# Swapping side chains on a nanobody against a bacterial zinc-binding protein

The target, a bacterial zinc-binding protein: MAGCNCGSGEKTNLIYACSGAANTGLLADQVARALMKDNAGDMTCLAAMGAGLSGFIASAEGADSNIVIDGCPVACGKQIFEKLGLKYRHFITTDFGVQKNKTAITGEVIEDVKNAIREVICNGG

The starting nanobody, numbered sequentially along its chain: QVQLQESGGGLVQAGGSLRLSCAASGRILLLLRPGWYRQAPGKEREFVATIGVIRTTKYADSVKGRFTISRDNAKNTVYLQMNSLKPEDTAVYYCAADVLERGPDGDTLEPTYDYWGQGTQVTVSS

All structures and outcomes here are computed rather than measured, so real binding may differ.

## 1. What do Val53Ile and Leu100Phe do?

The nanobody's Val53, in CDR2, rests against target Phe96, and its Leu100, in CDR3, against target Phe91. Enlarging both is predicted to destabilize the complex, so the starting design remains the current lead. The candidate has no reliable pose, which leaves the cause open.

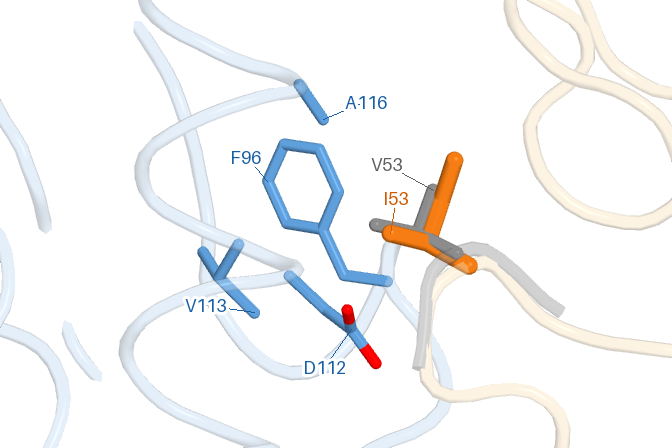
Val53Ile, with the old side chain gray, the new one orange, and target Phe96, Val113 and Ala116 blue. The close-ups each come from a single predicted structure, whose polar contacts are dashed; the text follows the consensus of the predictions, so the two can differ.

## 2. How about Val53Leu with Leu100Ile?

These swaps reshape the same two side chains facing target Phe96 and Phe91. The result is a large predicted loss. No trustworthy placement emerges, but since both residues stay hydrophobic, shape may matter at one or both sites.

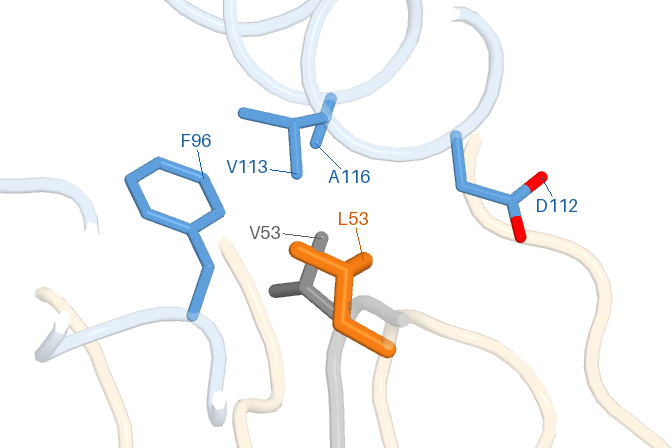
Val53Leu beside target Phe96, Val113 and Ala116.

## 3. What if Gly52Asn accompanies Val53Ile?

In CDR2, Gly52 has no steady partner, while Val53 touches target Phe96. This candidate is far superior by the score and becomes the current lead.

Asn52 now lies against target Gly97. Ile53 forms a backbone-to-backbone hydrogen bond with target Phe96 and nestles among that residue, Val113 and Ala116. Elsewhere, nanobody Asp107 gains a backbone hydrogen bond to target Arg89. Filling the hydrophobic patch more fully probably helps seat CDR2, though neither swap can claim the credit alone.

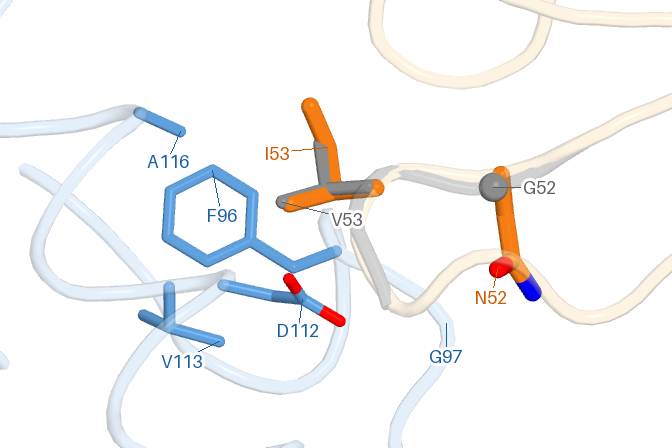
Val53Ile and Gly52Asn near target Phe96, Gly97, Val113 and Ala116.

## 4. What comes of Ile28Val, Leu109Val, Glu110Asn and Pro111Ser?

Ile28 in CDR1 and Glu110 in CDR3 lack steady contacts. Nanobody Leu109 touches target Arg89, Phe91 and Val120, and its neighbor Pro111 grazes target Asp95. Together the swaps are predicted to stabilize the complex, and all four join the current lead.

Of the new residues, only Asn110 engages the target, hydrogen-bonding to its Asp95. Nanobody Thr108 now meets target Arg89 and bonds to the His90 backbone, while nanobody Asp107 loses its links to target Lys87 and Arg89. A neutral amide plausibly suits the acidic Asp95 better than glutamate does, but the loop's other changes may matter too.

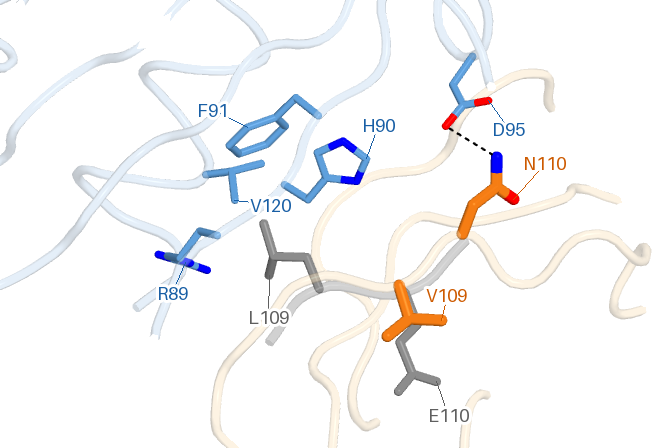
Leu109Val and Glu110Asn near target Arg89, His90, Phe91 and Asp95.

## 5. How do Ile54Phe and Thr108Asn fare?

Ile54 in CDR2 pairs backbones with target Phe96 and leans on target Gly97 and Val98. Nanobody Thr108 holds target Arg89 and His90. Replacing both is predicted to be highly damaging. The pose is uncertain, so crowding by the new ring is only a guess.

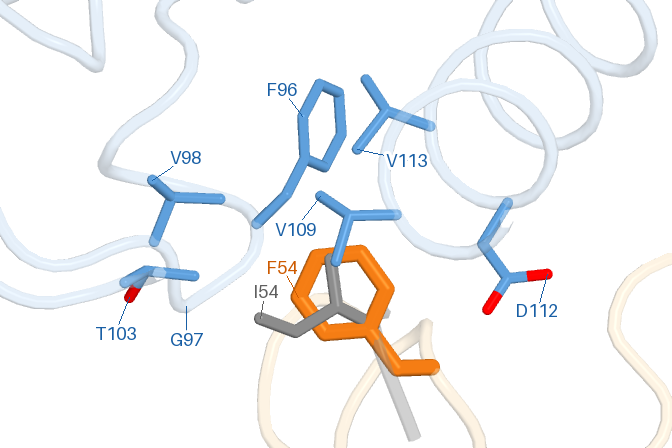
Ile54Phe beside target Phe96, Gly97 and Val98.

## 6. What happens with Leu29Phe and Asn52Met?

Leu29 in CDR1 touches target Val120, and Asn52 in CDR2 touches target Gly97. By the score, the candidate is inferior to the current lead.

Both positions keep their partners, with Phe29 adding target Gly124 and Met52 adding target Phe96. Nanobody Arg33 even gains a salt bridge to target Asp95. These contacts do not explain the loss.

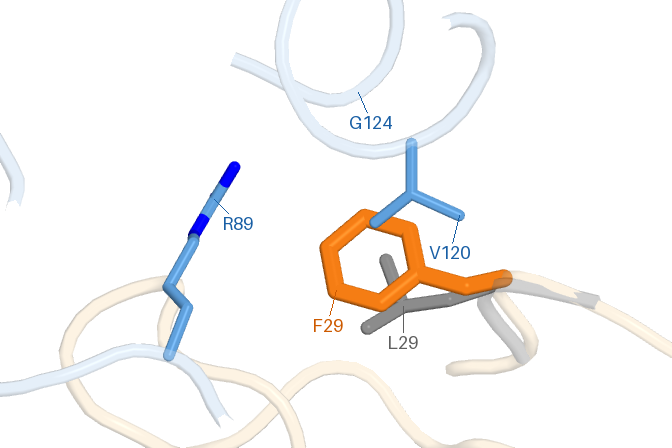
Leu29Phe near target Val120 and Gly124.

## 7. Where do Leu32Asn and Ile54His take the design?

Leu32 in CDR1 covers target Asp95 and Phe96, and nanobody Ile54 runs along target Phe96 to Val98. A large predicted loss follows, with no dependable pose. More polar side chains may cover this stretch poorly.

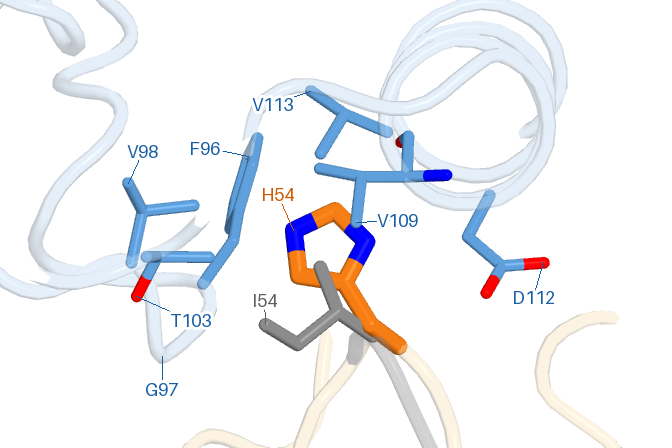
Ile54His, laid onto the earlier design's pose, near target Phe96, Gly97 and Val98.

## 8. What is the effect of Ile53Arg and Arg55Gln?

The nanobody's Ile53 sits against target Phe96 and Ala116, and its Arg55 forms a salt bridge with target Asp112. The pair is predicted to destabilize the complex severely. The candidate cannot be placed with confidence, but putting a charge in a hydrophobic patch while removing a salt bridge is a plausible cause.

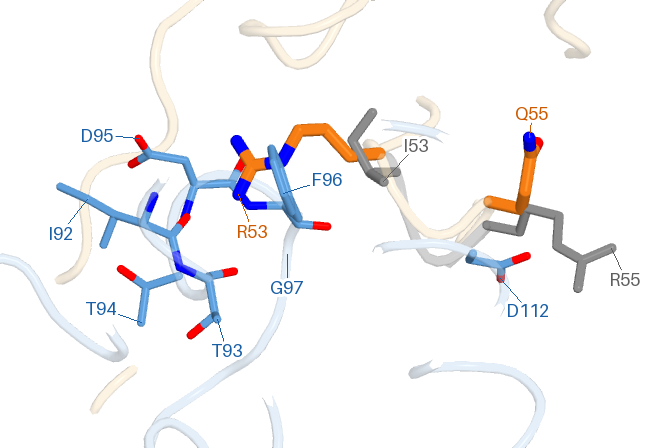
Ile53Arg and Arg55Gln, laid onto the earlier design's pose, near target Asp95, Phe96 and Asp112.

## 9. How do Ile53Val, Arg55Lys, Arg102Leu and Thr108Tyr combine?

In CDR2, Ile53 contacts target Phe96 and Ala116, and Arg55 target Asp112. In CDR3, Arg102 hydrogen-bonds to the backbone of target Gly124, and Thr108 holds target Arg89 and His90. The set is predicted to be tolerated, about level with the current lead, which stays.

Val53 gives up target Ala116 and Leu102 has no steady partner, but Lys55 preserves the salt bridge. Tyr108 spreads across target Arg89, Phe91, Val120 and Gly125, hydrogen-bonding to the first and last. Its reach may offset losses elsewhere.

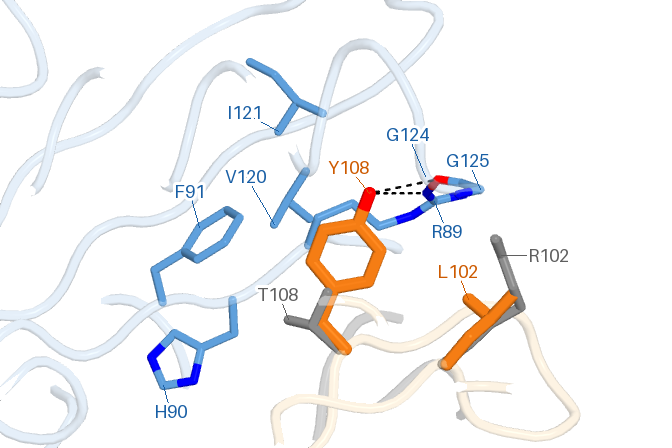
Thr108Tyr and Arg102Leu near target Arg89, Phe91, Val120, Gly124 and Gly125.

## 10. What does Leu29Phe do alongside Arg55Gln?

The nanobody's Leu29 meets target Val120, and its Arg55 pairs with target Asp112. This combination is predicted to be damaging.

Phe29 again adds target Gly124, but Gln55 only brushes Asp112, and the nanobody's Thr108 and Asn110 lose their hydrogen bonds. The missing salt bridge is a likely contributor, although Phe29 also appears in the inferior candidate 6.

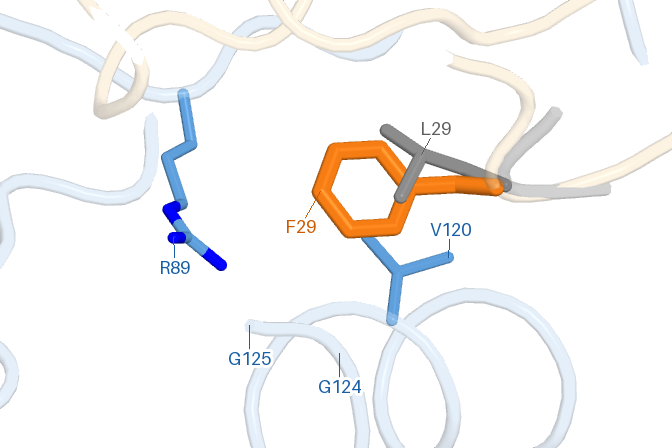
Leu29Phe beside target Val120, Gly124 and Gly125.

## 11. What follows from Asn52Gly, Ile53Val, Gly103Ser and Asn110Lys?

The first two swaps restore the starting CDR2 where it now touches target Gly97, Phe96 and Ala116. In CDR3, Gly103 has no steady contact and Asn110 bonds to target Asp95. The outcome is a predicted loss.

Lys110 rests on Asp95, while Gly52 and Ser103 have no partner. Nanobody Val53 and Ile54 both lose their backbone bonds to target Phe96, suggesting a less securely seated CDR2.

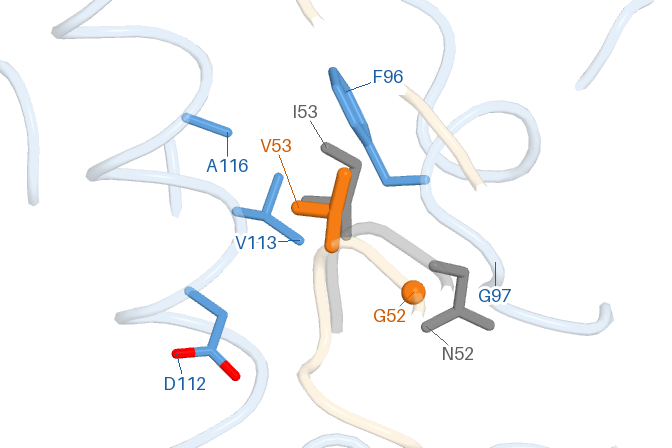
Ile53Val and Asn52Gly near target Phe96, Gly97 and Ala116.

## 12. How does the interface take Leu29Asn and Arg102Asn?

The nanobody's Leu29 lies on target Val120, and its Arg102 reaches the backbone of target Gly124. The candidate proves inferior by the score.

Asn29 still touches Val120, but Asn102 makes no lasting contact. Asparagine is probably too polar for the first site, too short for the second, or both.

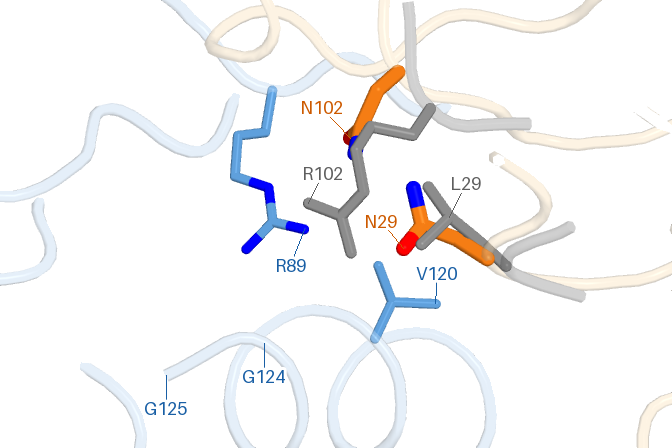
Leu29Asn and Arg102Asn near target Val120 and Gly124.

## 13. What about Leu30Glu with Arg55Lys?

Leu30 in CDR1 touches target Val120, and nanobody Arg55 pairs with target Asp112. These swaps are predicted to destabilize the complex.

Glu30 meets target Ala116 instead, and nanobody Thr108 loses its bond to target His90. Since Lys55 keeps the salt bridge, a carboxylate on a hydrophobic surface is the likelier problem.

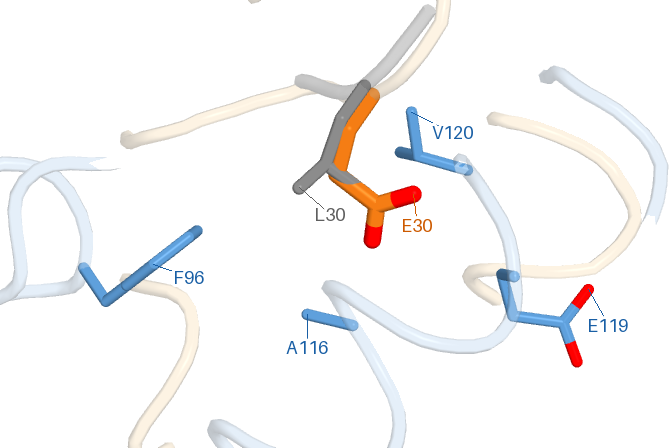
Leu30Glu near target Ala116, Glu119 and Val120.

## 14. What results from Asn52Gly, Ile53Val, Val109Leu and Asn110Glu?

All four restore starting residues. On the nanobody, Asn52 touches target Gly97, Ile53 target Phe96 and Ala116, and Asn110 target Asp95, while Val109 is unengaged. The candidate is far inferior by the score.

Leu109 regains target Arg89 and Phe91, but Gly52 and Glu110 lack partners, and Val53 and Thr108 lose their hydrogen bonds to the target backbone. Disturbing both loops may account for the size of the drop.

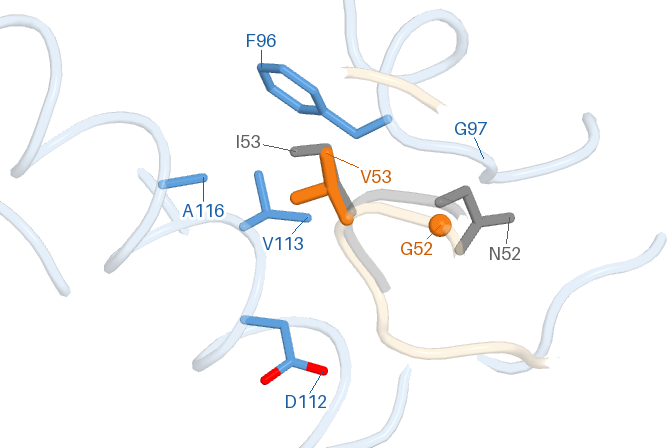
Ile53Val and Asn52Gly beside target Phe96, Gly97, Val113 and Ala116.

## 15. How do Leu32Thr and Arg55Lys compare with the current lead?

The nanobody's Leu32 spans target Asp95 and Phe96, while its Arg55 bridges to target Asp112. Changing them brings a predicted loss.

Lys55 retains the bridge, but Thr32 reaches only Phe96, and the nanobody's Thr108 and Asn110 lose their hydrogen bonds. Threonine may be too short to cover target Asp95.

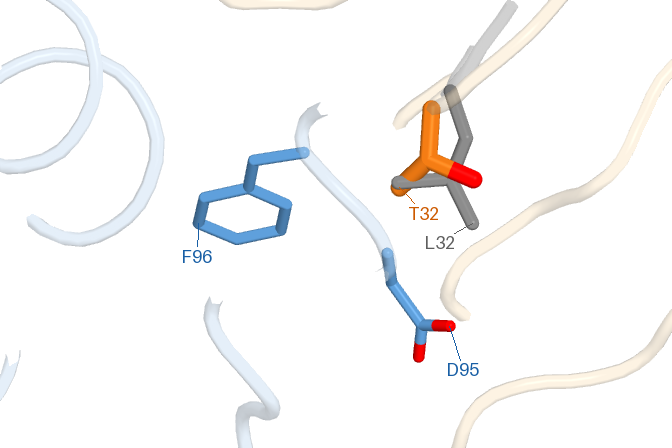
Leu32Thr beside target Asp95 and Phe96.

## 16. What do Ile53Val and Asn110Glu do as a pair?

Nanobody Ile53 contacts target Phe96 and Ala116, and nanobody Asn110 bonds to target Asp95. The pair is predicted to be damaging, though less so than candidate 14.

Val53 keeps its backbone bond but loses Ala116. Glu110 leaves Asp95 for a salt bridge with target Lys78 and a hydrogen bond to target Tyr88, ending up near the target's negatively charged Glu82. Repulsion and thinner packing may outweigh the new links.

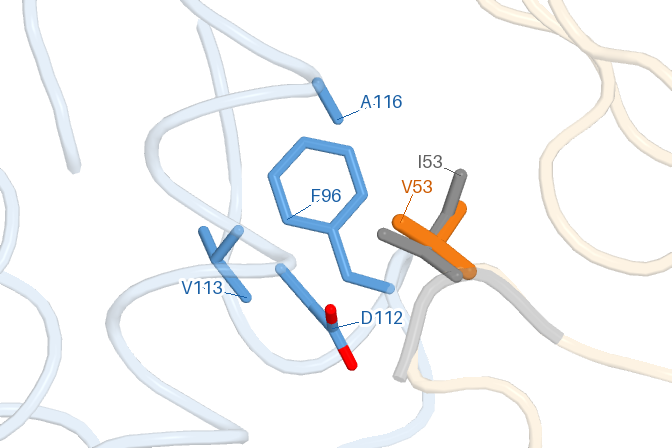
Ile53Val near target Phe96, Val113 and Ala116.

## 17. How does the design respond to Leu30Thr and Leu32Ile?

In CDR1, Leu30 touches target Val120, and Leu32 target Asp95 and Phe96. The predicted loss is large. Without a reliable pose, one can only suspect that side chains branching next to the backbone fit less well than leucine.

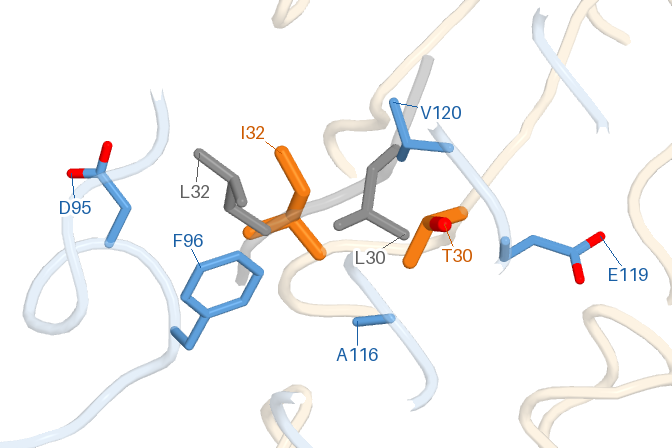
Leu30Thr and Leu32Ile near target Asp95, Phe96 and Val120.

## What the predictions favor

The best design is candidate 4, far superior to the start by the score and with a confidently modelled interface. It carries Ile28Val, Gly52Asn, Val53Ile, Leu109Val, Glu110Asn and Pro111Ser.

Its sequence: QVQLQESGGGLVQAGGSLRLSCAASGRVLLLLRPGWYRQAPGKEREFVATINIIRTTKYADSVKGRFTISRDNAKNTVYLQMNSLKPEDTAVYYCAADVLERGPDGDTVNSTYDYWGQGTQVTVSS

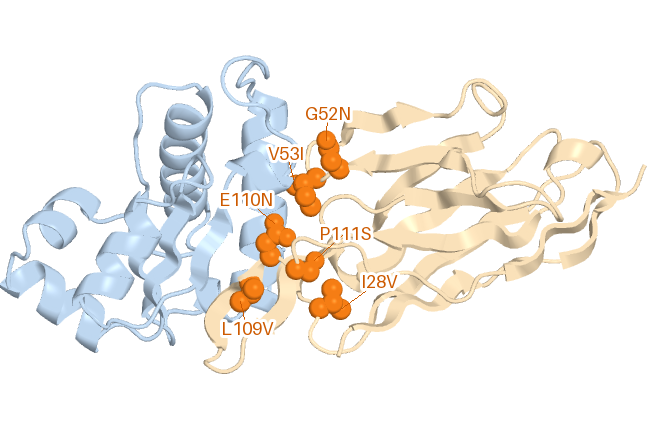
The final complex, with the target pale blue, the nanobody pale orange and side chains that differ from the start as orange spheres.

The predictions favor a CDR2 seated around target Phe96. Nanobody Asn52 lies against target Gly97, isoleucines at 53 and 54 supply packing and backbone hydrogen bonds, and a positive charge at 55, arginine or lysine, pairs with target Asp112. In CDR1, leucines at 29 and 30 cover target Val120, and another at 32 covers target Asp95 and Phe96.

In CDR3, the favored arrangement puts Leu100 on target Phe91, with hydrogen bonds from Arg102, Thr108 and a neutral Asn110 to target Gly124, His90 and Asp95, respectively. Tyrosine at 108 is tolerated in one combination.

Because the swaps come in groups, the warnings are inferences. The predictions disfavor polar or charged replacements for the hydrophobic residues of CDR1 and CDR2, phenylalanine at nanobody positions 29, 54 or 100, a neutral residue at 55, and a charge at 110.